Researcher: Which surface of the target does this binder cover? The target is a plasmid mobilization protein from Eubacteriales: MAKRNKAKVIRFTDEEWEHLNQEAMKAGVSKERFVRDAVAGIELTSKPPEELAALIKELNAIGNNINQIARIANSKHEITQQELTVVECLVKQIWEKVLEL

The starting design is an 85-residue minibinder: MSKEEEEKKKKEVKEIKDKFFKFWKEGFFAVLKKIEEKKEIAKKSSSEDSKEQVKLLEEAEKKLIDLDNSSMQLVIQFIKKVLKE

Folding the sequences together gives this model.
């Protein structure tokens, strides 16, 4: 049997506390059991919505840079190897940010 | 076009394809898989935060697909330029 010998005080807002109460009641378990089950089943790599919205802003900014390169290449009917390398770097930045989720 | 010029172009196109295929295939597939995994985790909860997470992850997925298509067009344009030279 695994021993539970780690303790931490966690403070909640009123809304967070009420949500925890309601979810534990729906599941028919104690709040403590609900928290432990949620931790065991949920990876902390899930970001809250404001962090996901910030990611989308970063994706849009990088995408605008790629679109700017595309507009220049279309205007001159040519893309250089240097410009393609910049696009590759920008796409790599996008993938690195998404893989950090 | 001489045989030497044709071989140079074939080698350059092969190098671009090898670099692009490794970079895009591995990276884009990993990114889409990551987003799908995060959507499945978020769908396990019915909270308003989790519902918003799913919507934002779907938006990010659509944006990533659009960016991949746009970047692919630029690679294709470059390959066409090399083959014309």
């Amino acid at each position: 049997m695994a021993k539970r010998n780690k303790a931490k005080v966690i403070r909640f807002t009123d809304e967070e506390w009420e949500h925890l109460n309601q979810e534990a009641m729906k599941a028919g378990v104690s709040k403590e059991r609900f928290v432990r089950d949620a931790v065991a089943g949920i990876e902390l790599t899930s970001k809250p919505p404001e962090e996901l919205a910030a990611l989308i802003k970063e994706l849009n900014a990088i995408g605008n840079n790629i679109n700017q390169i595309a507009r220049i290449a279309n205007s001159k009917h040519e893309i250089t190897q240097q410009e393609l390398t910049v696009v590759e770097c920008l796409v790599k930045q996008i993938w690195e940010k998404v893989l950090e989720l | 076009m001489s045989k030497e010029e044709e071989e140079k172009k074939k080698k350059e196109v092969k190098e671009i394809k090898d670099k692009f295929f490794k970079f895009w295939k591995e990276g884009f597939f990993a990114v889409l898989k990551k987003i799908e995994e995060k959507k499945e985790i978020a769908k396990k909860s019915s909270s308003e935060d989790s519902k918003e997470q799913v919507k934002l992850l779907e938006e990010a997925e659509k944006k990533l697909i659009d960016l991949d298509n746009s970047s692919m067009q630029l690679v294709i344009q470059f390959i066409k330029k090399v083959l014309k030279e």

Modeller: It covers a largely helical face. The binder's first helix lies against a hydrophobic patch around target Trp95, Val98 and Leu99, while its second runs from target Pro49 past Gly63 toward the loop holding target Glu78. Every structure and binding outcome here comes from computation, not measurement. Each mutant is compared with the reference, meaning the best design so far.

Researcher: Does serine in place of Gln53 make a better binder?

Modeller: Yes, it is predicted to bind better. In the second helix, the glutamine hydrogen-bonds to the backbone of target Lys47 and rests against target Pro49 and Leu52. Serine only grazes that stretch. Binder Lys63 gains contact with target Ile56, while binder Lys19 loses its salt bridge to target Glu88. These contacts don't readily explain the gain. This mutant becomes the reference.

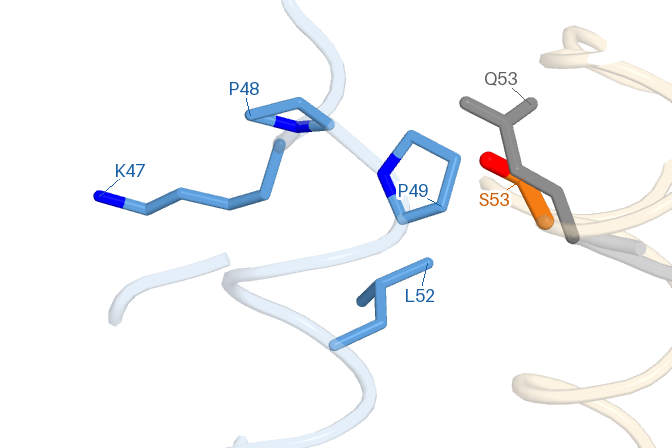
Serine in place of Gln53 beside target Lys47, Pro49 and Leu52, with the old side chain gray, the new one orange and target residues blue. Dashes in these pictures mark polar contacts in a single prediction; the description keeps to bonds found in a majority of the models.

Researcher: Any binding benefit from serine in place of Phe23?

Modeller: No predicted benefit, and no harm. The first-helix ring lies against target Glu88, Lys92 and Trp95, whereas serine makes no lasting contact. Binder Lys19 regains its salt bridge and binder Leu64 reaches target Trp95, which may compensate. The reference stays.

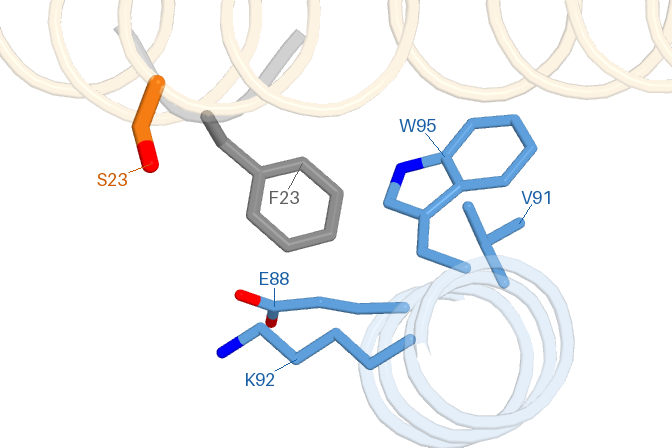
Serine in place of Phe23, with target Glu88, Val91, Lys92 and Trp95.

Researcher: Give a verdict on lysine in place of Leu64: tighter, looser or the same?

Modeller: Far looser, as modelled. The second-helix leucine touches target Val98, and with lysine the binder cannot be placed reliably. A charge is probably costly in these hydrophobic surroundings.

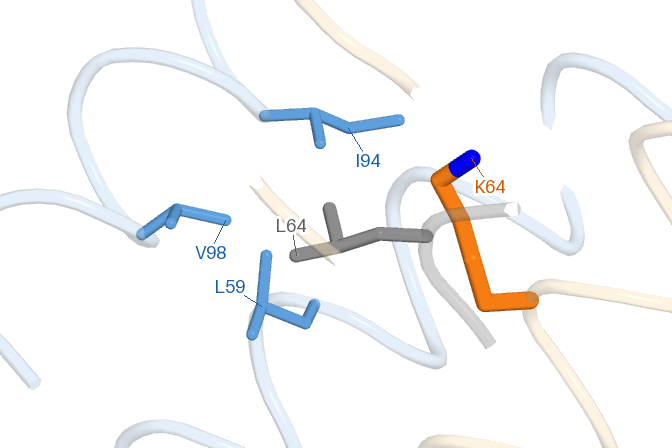
Lysine in place of Leu64, with target Leu59, Ile94 and Val98.

Researcher: Against the reference, does binding improve with isoleucine in place of Ala42 and methionine in place of Leu64?

Modeller: No, predicted binding declines sharply. Binder Ala42, in the first helix, has no regular partner, while binder Leu64 meets target Val98. The mutant's position is too uncertain to read new contacts. Disturbing the leucine's fit is a plausible cause, but neither swap is isolated.

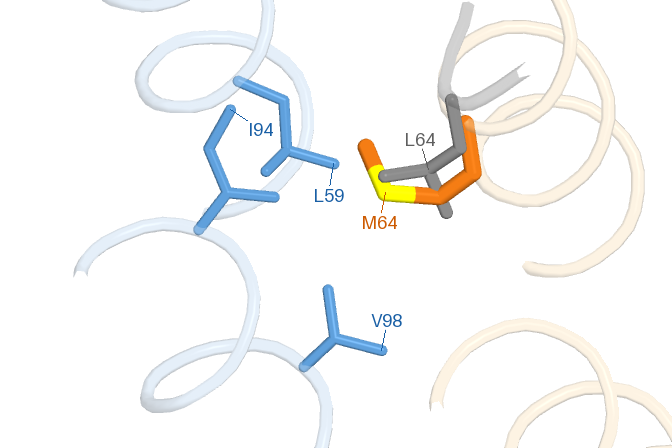
Methionine in place of Leu64, with target Leu59, Ile94 and Val98.

Researcher: Does tryptophan in place of Glu59 improve binding, or is it a liability?

Modeller: It's a large predicted liability. The second-helix glutamate leans on target Ile56, and with tryptophan no dependable arrangement emerges. The bulky ring may not fit, even beside a hydrophobic partner.

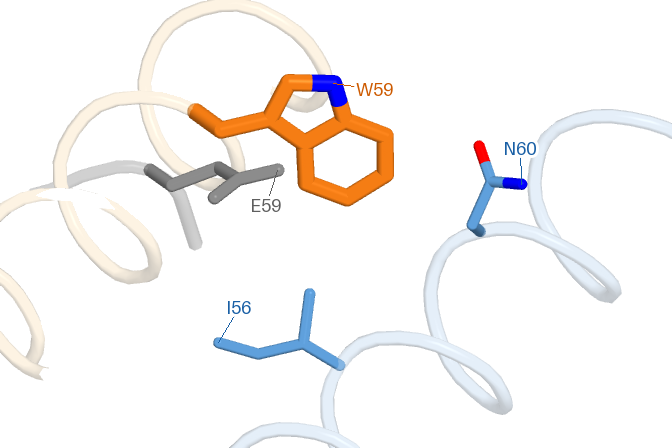
Tryptophan in place of Glu59, with target Ile56 and Asn60.

Researcher: Would you expect asparagine in place of Lys63 to loosen the binder's hold?

Modeller: Yes, I'd expect it to loosen greatly. Both side chains hydrogen-bond to target Asn60, but only lysine also lies along that residue and target Ile56. Binder Leu64 loses target Val98 too. This suggests that lysine's hydrocarbon stretch supplies something the hydrogen bond cannot.

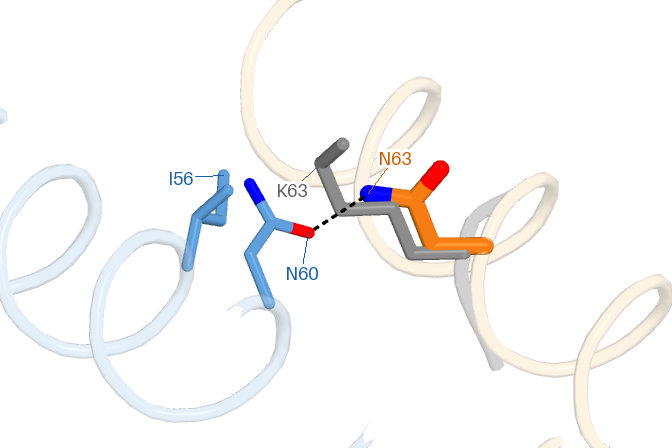
Asparagine in place of Lys63, with target Ile56 and Asn60.

Researcher: Is the mutant with asparagine in place of Glu52 a better binder?

Modeller: No, it is predicted to be much poorer. Either side chain meets target Pro49 from early in the second helix, and binder Ile41 adds contact with target Thr45. The swap removes a negative charge, but the contacts leave the decline unexplained.

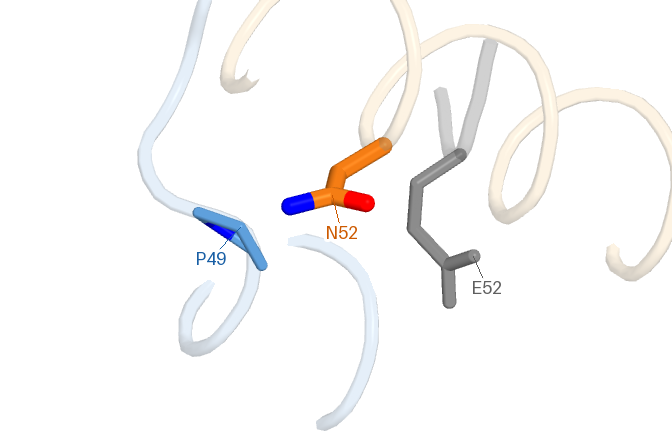
Asparagine in place of Glu52, with target Pro49.

Researcher: Any benefit from glutamine in place of Lys81?

Modeller: Yes, a predicted benefit. Just past the second helix, the lysine forms a salt bridge with target Glu78. Glutamine gives that up, stays against the glutamate and hydrogen-bonds to the backbone of target Ile79. Binder Lys19 also recovers its bridge to target Glu88. A neutral amide may suit this loop's backbone. The swap joins the reference.

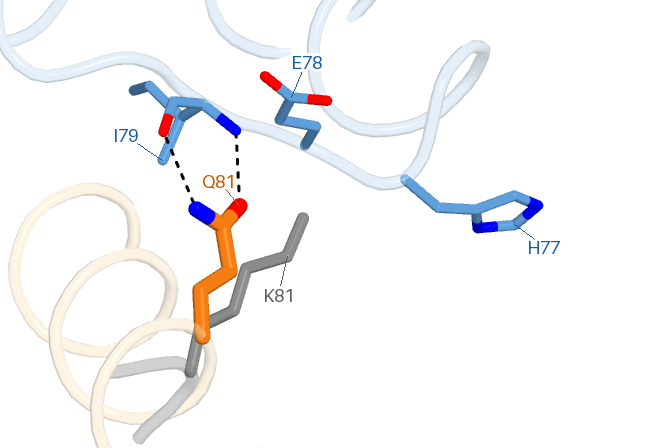
Glutamine in place of Lys81, with target His77, Glu78 and Ile79.

Researcher: Valine in place of Ala60, with lysine in place of Gln77: tighter, looser or the same?

Modeller: About the same, by prediction. Both sit in the second helix. Alanine skims target Ile56 and Leu59, while valine settles against target Leu55 and Ile56. Lysine keeps glutamine's contact with target Ile79 and adds target Ala73, His77 and Glu78. The extra contact brings no evident gain, so neither swap is kept.

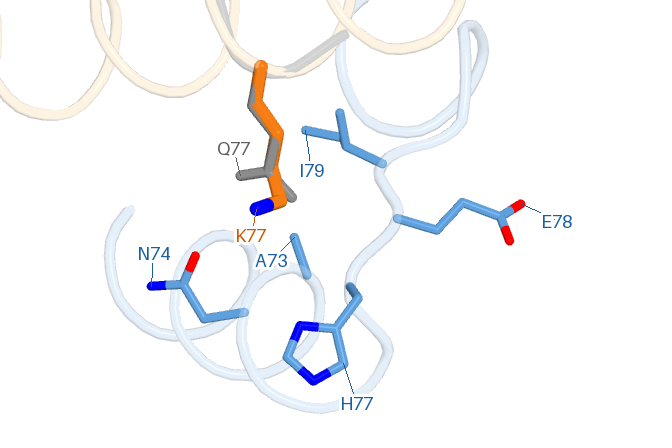
Lysine in place of Gln77, with target Ala73, His77, Glu78 and Ile79.

Researcher: Compared with the reference, does leucine in place of Phe20 improve binding?

Modeller: No, computed binding declines. The first-helix phenylalanine has no stable target contact, whereas leucine reaches target Val87, Glu88 and Val91. However, binder Lys34 loses its hydrogen bond to the backbone of target Leu101, and binder Gln77 and Phe78 lose target Ile79 and Thr80 respectively. Those losses may outweigh the local gain.

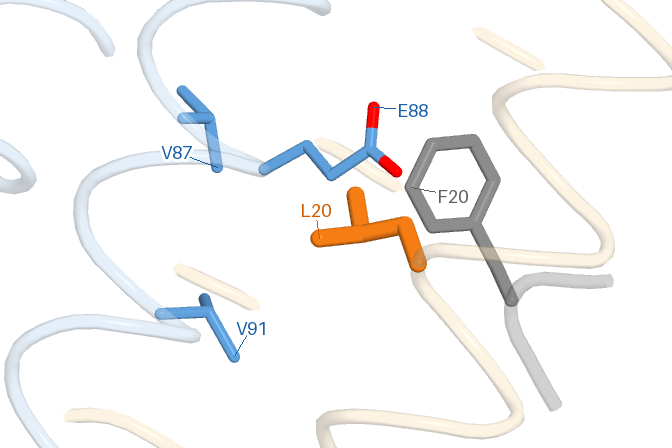
Leucine in place of Phe20, with target Val87, Glu88 and Val91.

Researcher: Do alanine in place of Leu56 and isoleucine in place of Lys63 improve binding, or are they a liability?

Modeller: Together they improve predicted binding. In the second helix, alanine keeps leucine's contact with target Leu52 but drops target Pro49 and Ile56. Isoleucine stays against target Asn60 without lysine's hydrogen bond and adds target Leu59.

The binder shifts, bringing its Phe20 to target Leu84, its Leu67 to target Ile66 and its Ser71 into a hydrogen bond with target Asn67. Its Lys19 salt bridge goes, as do contacts from its Leu57 and Leu64. The new seating may explain the gain, though neither swap can be credited alone. Both enter the reference.

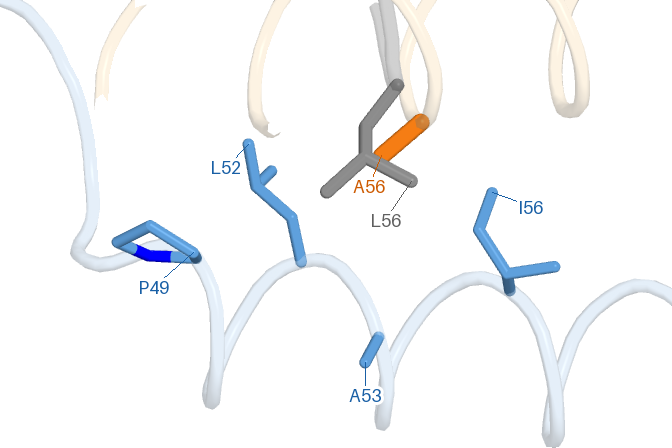
Alanine in place of Leu56, with target Pro49, Leu52 and Ile56.

Researcher: Would arginine in place of Trp24 and leucine in place of Phe28 loosen the hold?

Modeller: Yes, the modelled hold loosens. In the first helix, tryptophan rests on target Val91, while arginine only brushes target Trp95. Leucine meets that same target tryptophan more fully than phenylalanine does. The binder moves, and its Phe20 leaves target Leu84 and Glu88. Lost hydrophobic cover may be responsible, but the swaps aren't separated.

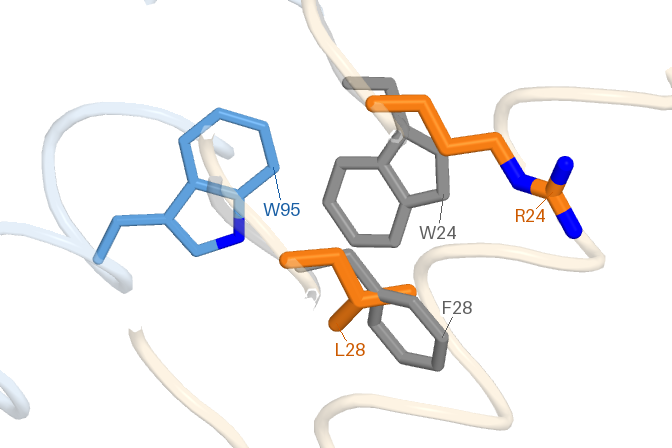
Arginine in place of Trp24 and leucine in place of Phe28 near target Trp95, with the old binder laid onto the new pose.

Researcher: Does isoleucine in place of Gln77 give a better binder?

Modeller: No, a poorer one is predicted. In this reference the glutamine has no consistent partner, while isoleucine contacts target Ala73, Asn74 and the loop from His77 to Ile79. The binder shifts, its Ser71 losing the hydrogen bond to target Asn67 and its Met72 losing target Ile66. Gripping the loop may come at the expense of the interface's middle.

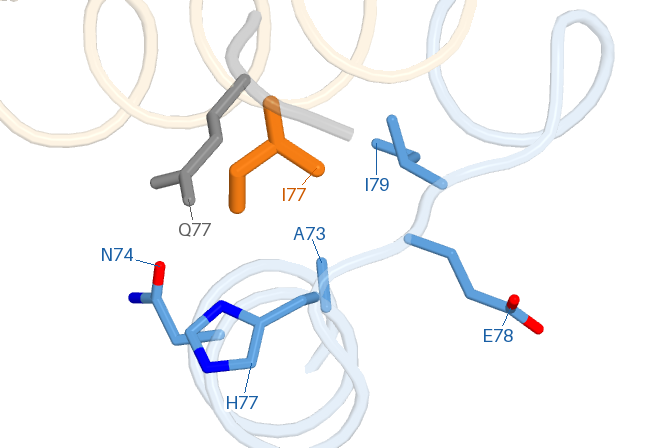
Isoleucine in place of Gln77, with target Ala73, Asn74, His77, Glu78 and Ile79.

Researcher: Any benefit from methionine in place of Ile63 plus tryptophan in place of Val75?

Modeller: None, the pair is a large predicted liability. Methionine keeps target Asn60 but trades target Leu59 for Ile56. Further along the second helix, tryptophan retains valine's contacts with target Ala70, Ile79 and Val87 and adds target Ile66. The binder shifts, separating its Phe23 from target Glu88 and its Asp49 from target Pro49. The larger ring may force this, though methionine could contribute.

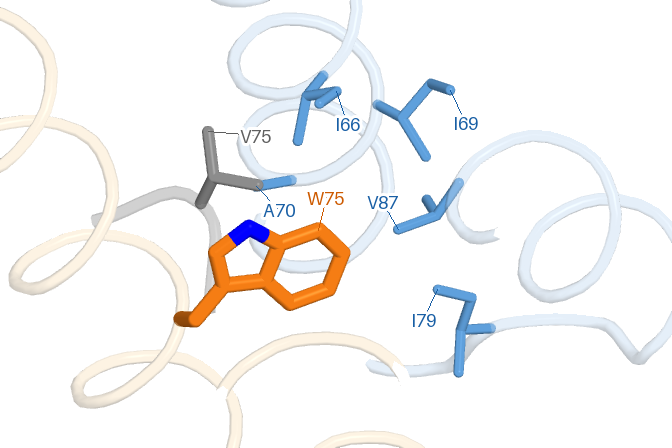
Tryptophan in place of Val75 near target Ile66, Ala70, Ile79 and Val87, with the old binder laid onto the new pose.

Researcher: What's the verdict on leucine in place of Phe28 with histidine in place of Leu67?

Modeller: Much looser, in the prediction. Binder Phe28 only skims target Trp95, while binder Leu67, midway along the second helix, nestles against target Gly63 and Ile66. The mutant has no trustworthy placement, and this pair alone cannot show which swap is responsible.

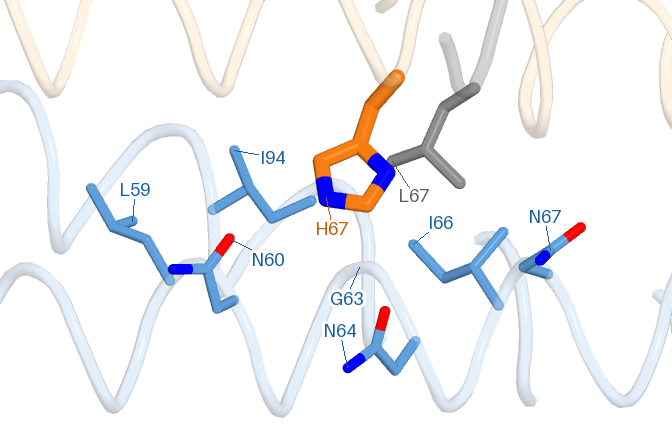
Histidine in place of Leu67 in the double mutant, with target Asn60, Gly63, Ile66 and Asn67.

Researcher: Does binding improve over the reference with only histidine in place of Leu67?

Modeller: No, predicted binding falls steeply, again without a reliable placement, so this swap is enough to do the damage. Target Gly63 has no side chain and lets leucine approach closely beside target Ile66. A rigid, polar ring probably fits that spot poorly.

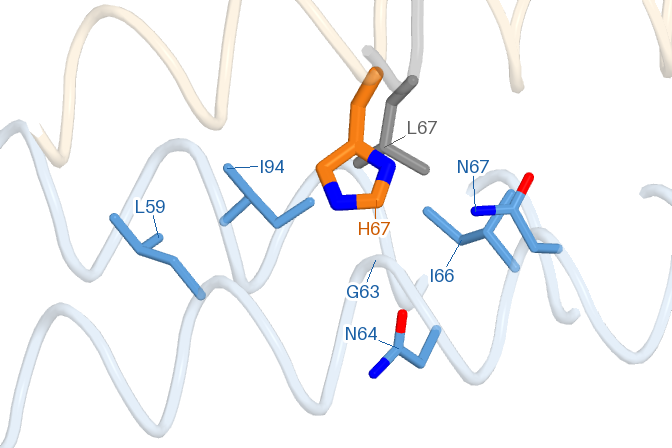
Histidine in place of Leu67 alone, with target Gly63, Ile66 and Asn67.

Researcher: Is leucine in place of Ser71 an improvement or a liability?

Modeller: A large liability, as computed. The second-helix serine hydrogen-bonds to target Asn67. Leucine cannot, and meets target Val91 instead. The binder moves, and although its Ser70 picks up a bond to target Asn67, its Phe20 and Trp24 lose contacts. A small polar residue here seems to preserve the seating of both helices.

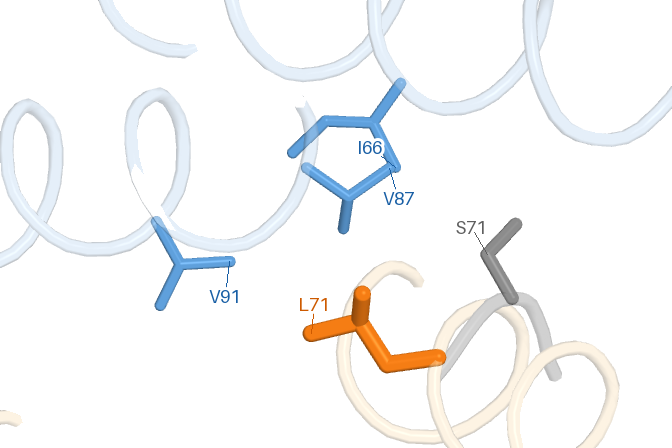
Leucine in place of Ser71 near target Ile66, Val87 and Val91, with the old binder laid onto the new pose.

Researcher: Would you expect alanine in place of Val31, together with histidine in place of Leu67, to loosen the hold?

Modeller: Yes, the expected hold is far weaker. The first-helix valine sits against target Trp95, Val98 and Leu99, and the leucine against target Gly63 and Ile66. The mutant's contacts can't be assigned with confidence. Since histidine is already very damaging alone, alanine's effect is unknown.

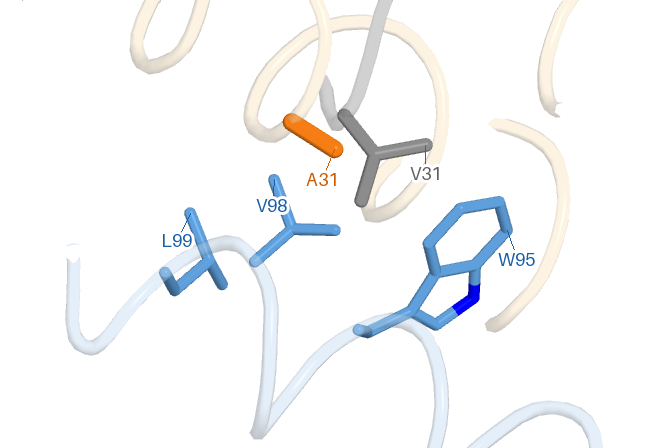
Alanine in place of Val31, with target Trp95, Val98 and Leu99.

Researcher: Which design comes out best overall?

Modeller: The one with serine in place of Gln53, alanine in place of Leu56, isoleucine in place of Lys63 and glutamine in place of Lys81. It is predicted to bind far better than the start, with a confidently modelled interface.

Its sequence is: MSKEEEEKKKKEVKEIKDKFFKFWKEGFFAVLKKIEEKKEIAKKSSSEDSKESVKALEEAEKILIDLDNSSMQLVIQFIKQVLKE

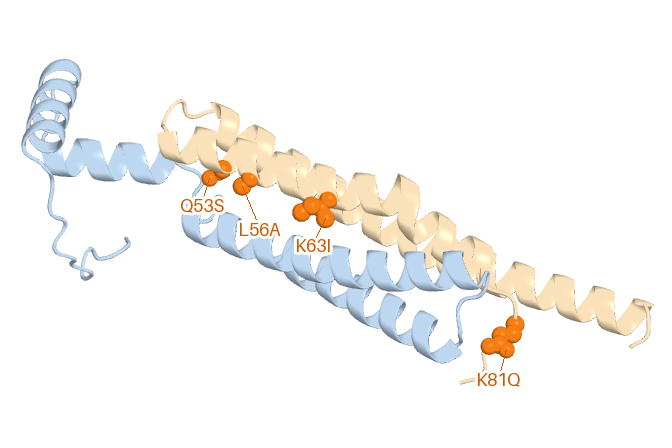
The final complex, with the target pale blue, the binder pale orange and side chains that differ from the start as orange spheres.

Researcher: So what does this target want from a binder?

Modeller: The predictions favor a long hydrophobic face with a few polar anchors. On the first helix, binder Phe20 and Trp24 cover the stretch from target Leu84 to Val91, binder Val31 and Ile35 meet the patch around target Val98, and binder Lys34 hydrogen-bonds to the nearby target backbone. Binder Phe23 appears dispensable, at least in an early reference.

On the second helix, they favor small residues at binder positions 53 and 56 and isoleucine at 63, the last two supported only as a pair. They also favor binder Leu67 against target Gly63, small polar Ser71 against target Asn67, and probably compact Val75 against target Ala70. Beyond that helix, glutamine is preferred to lysine at 81, although it is not among the final design's contacts.

The predictions argue against lysine at binder position 64, histidine at 67, asparagine at 52 or 63, tryptophan at 59 and leucine at 71. They also caution against chasing local contact: leucine at 20 and isoleucine at 77 each touch more of the target, yet cost contacts elsewhere and weaken predicted binding.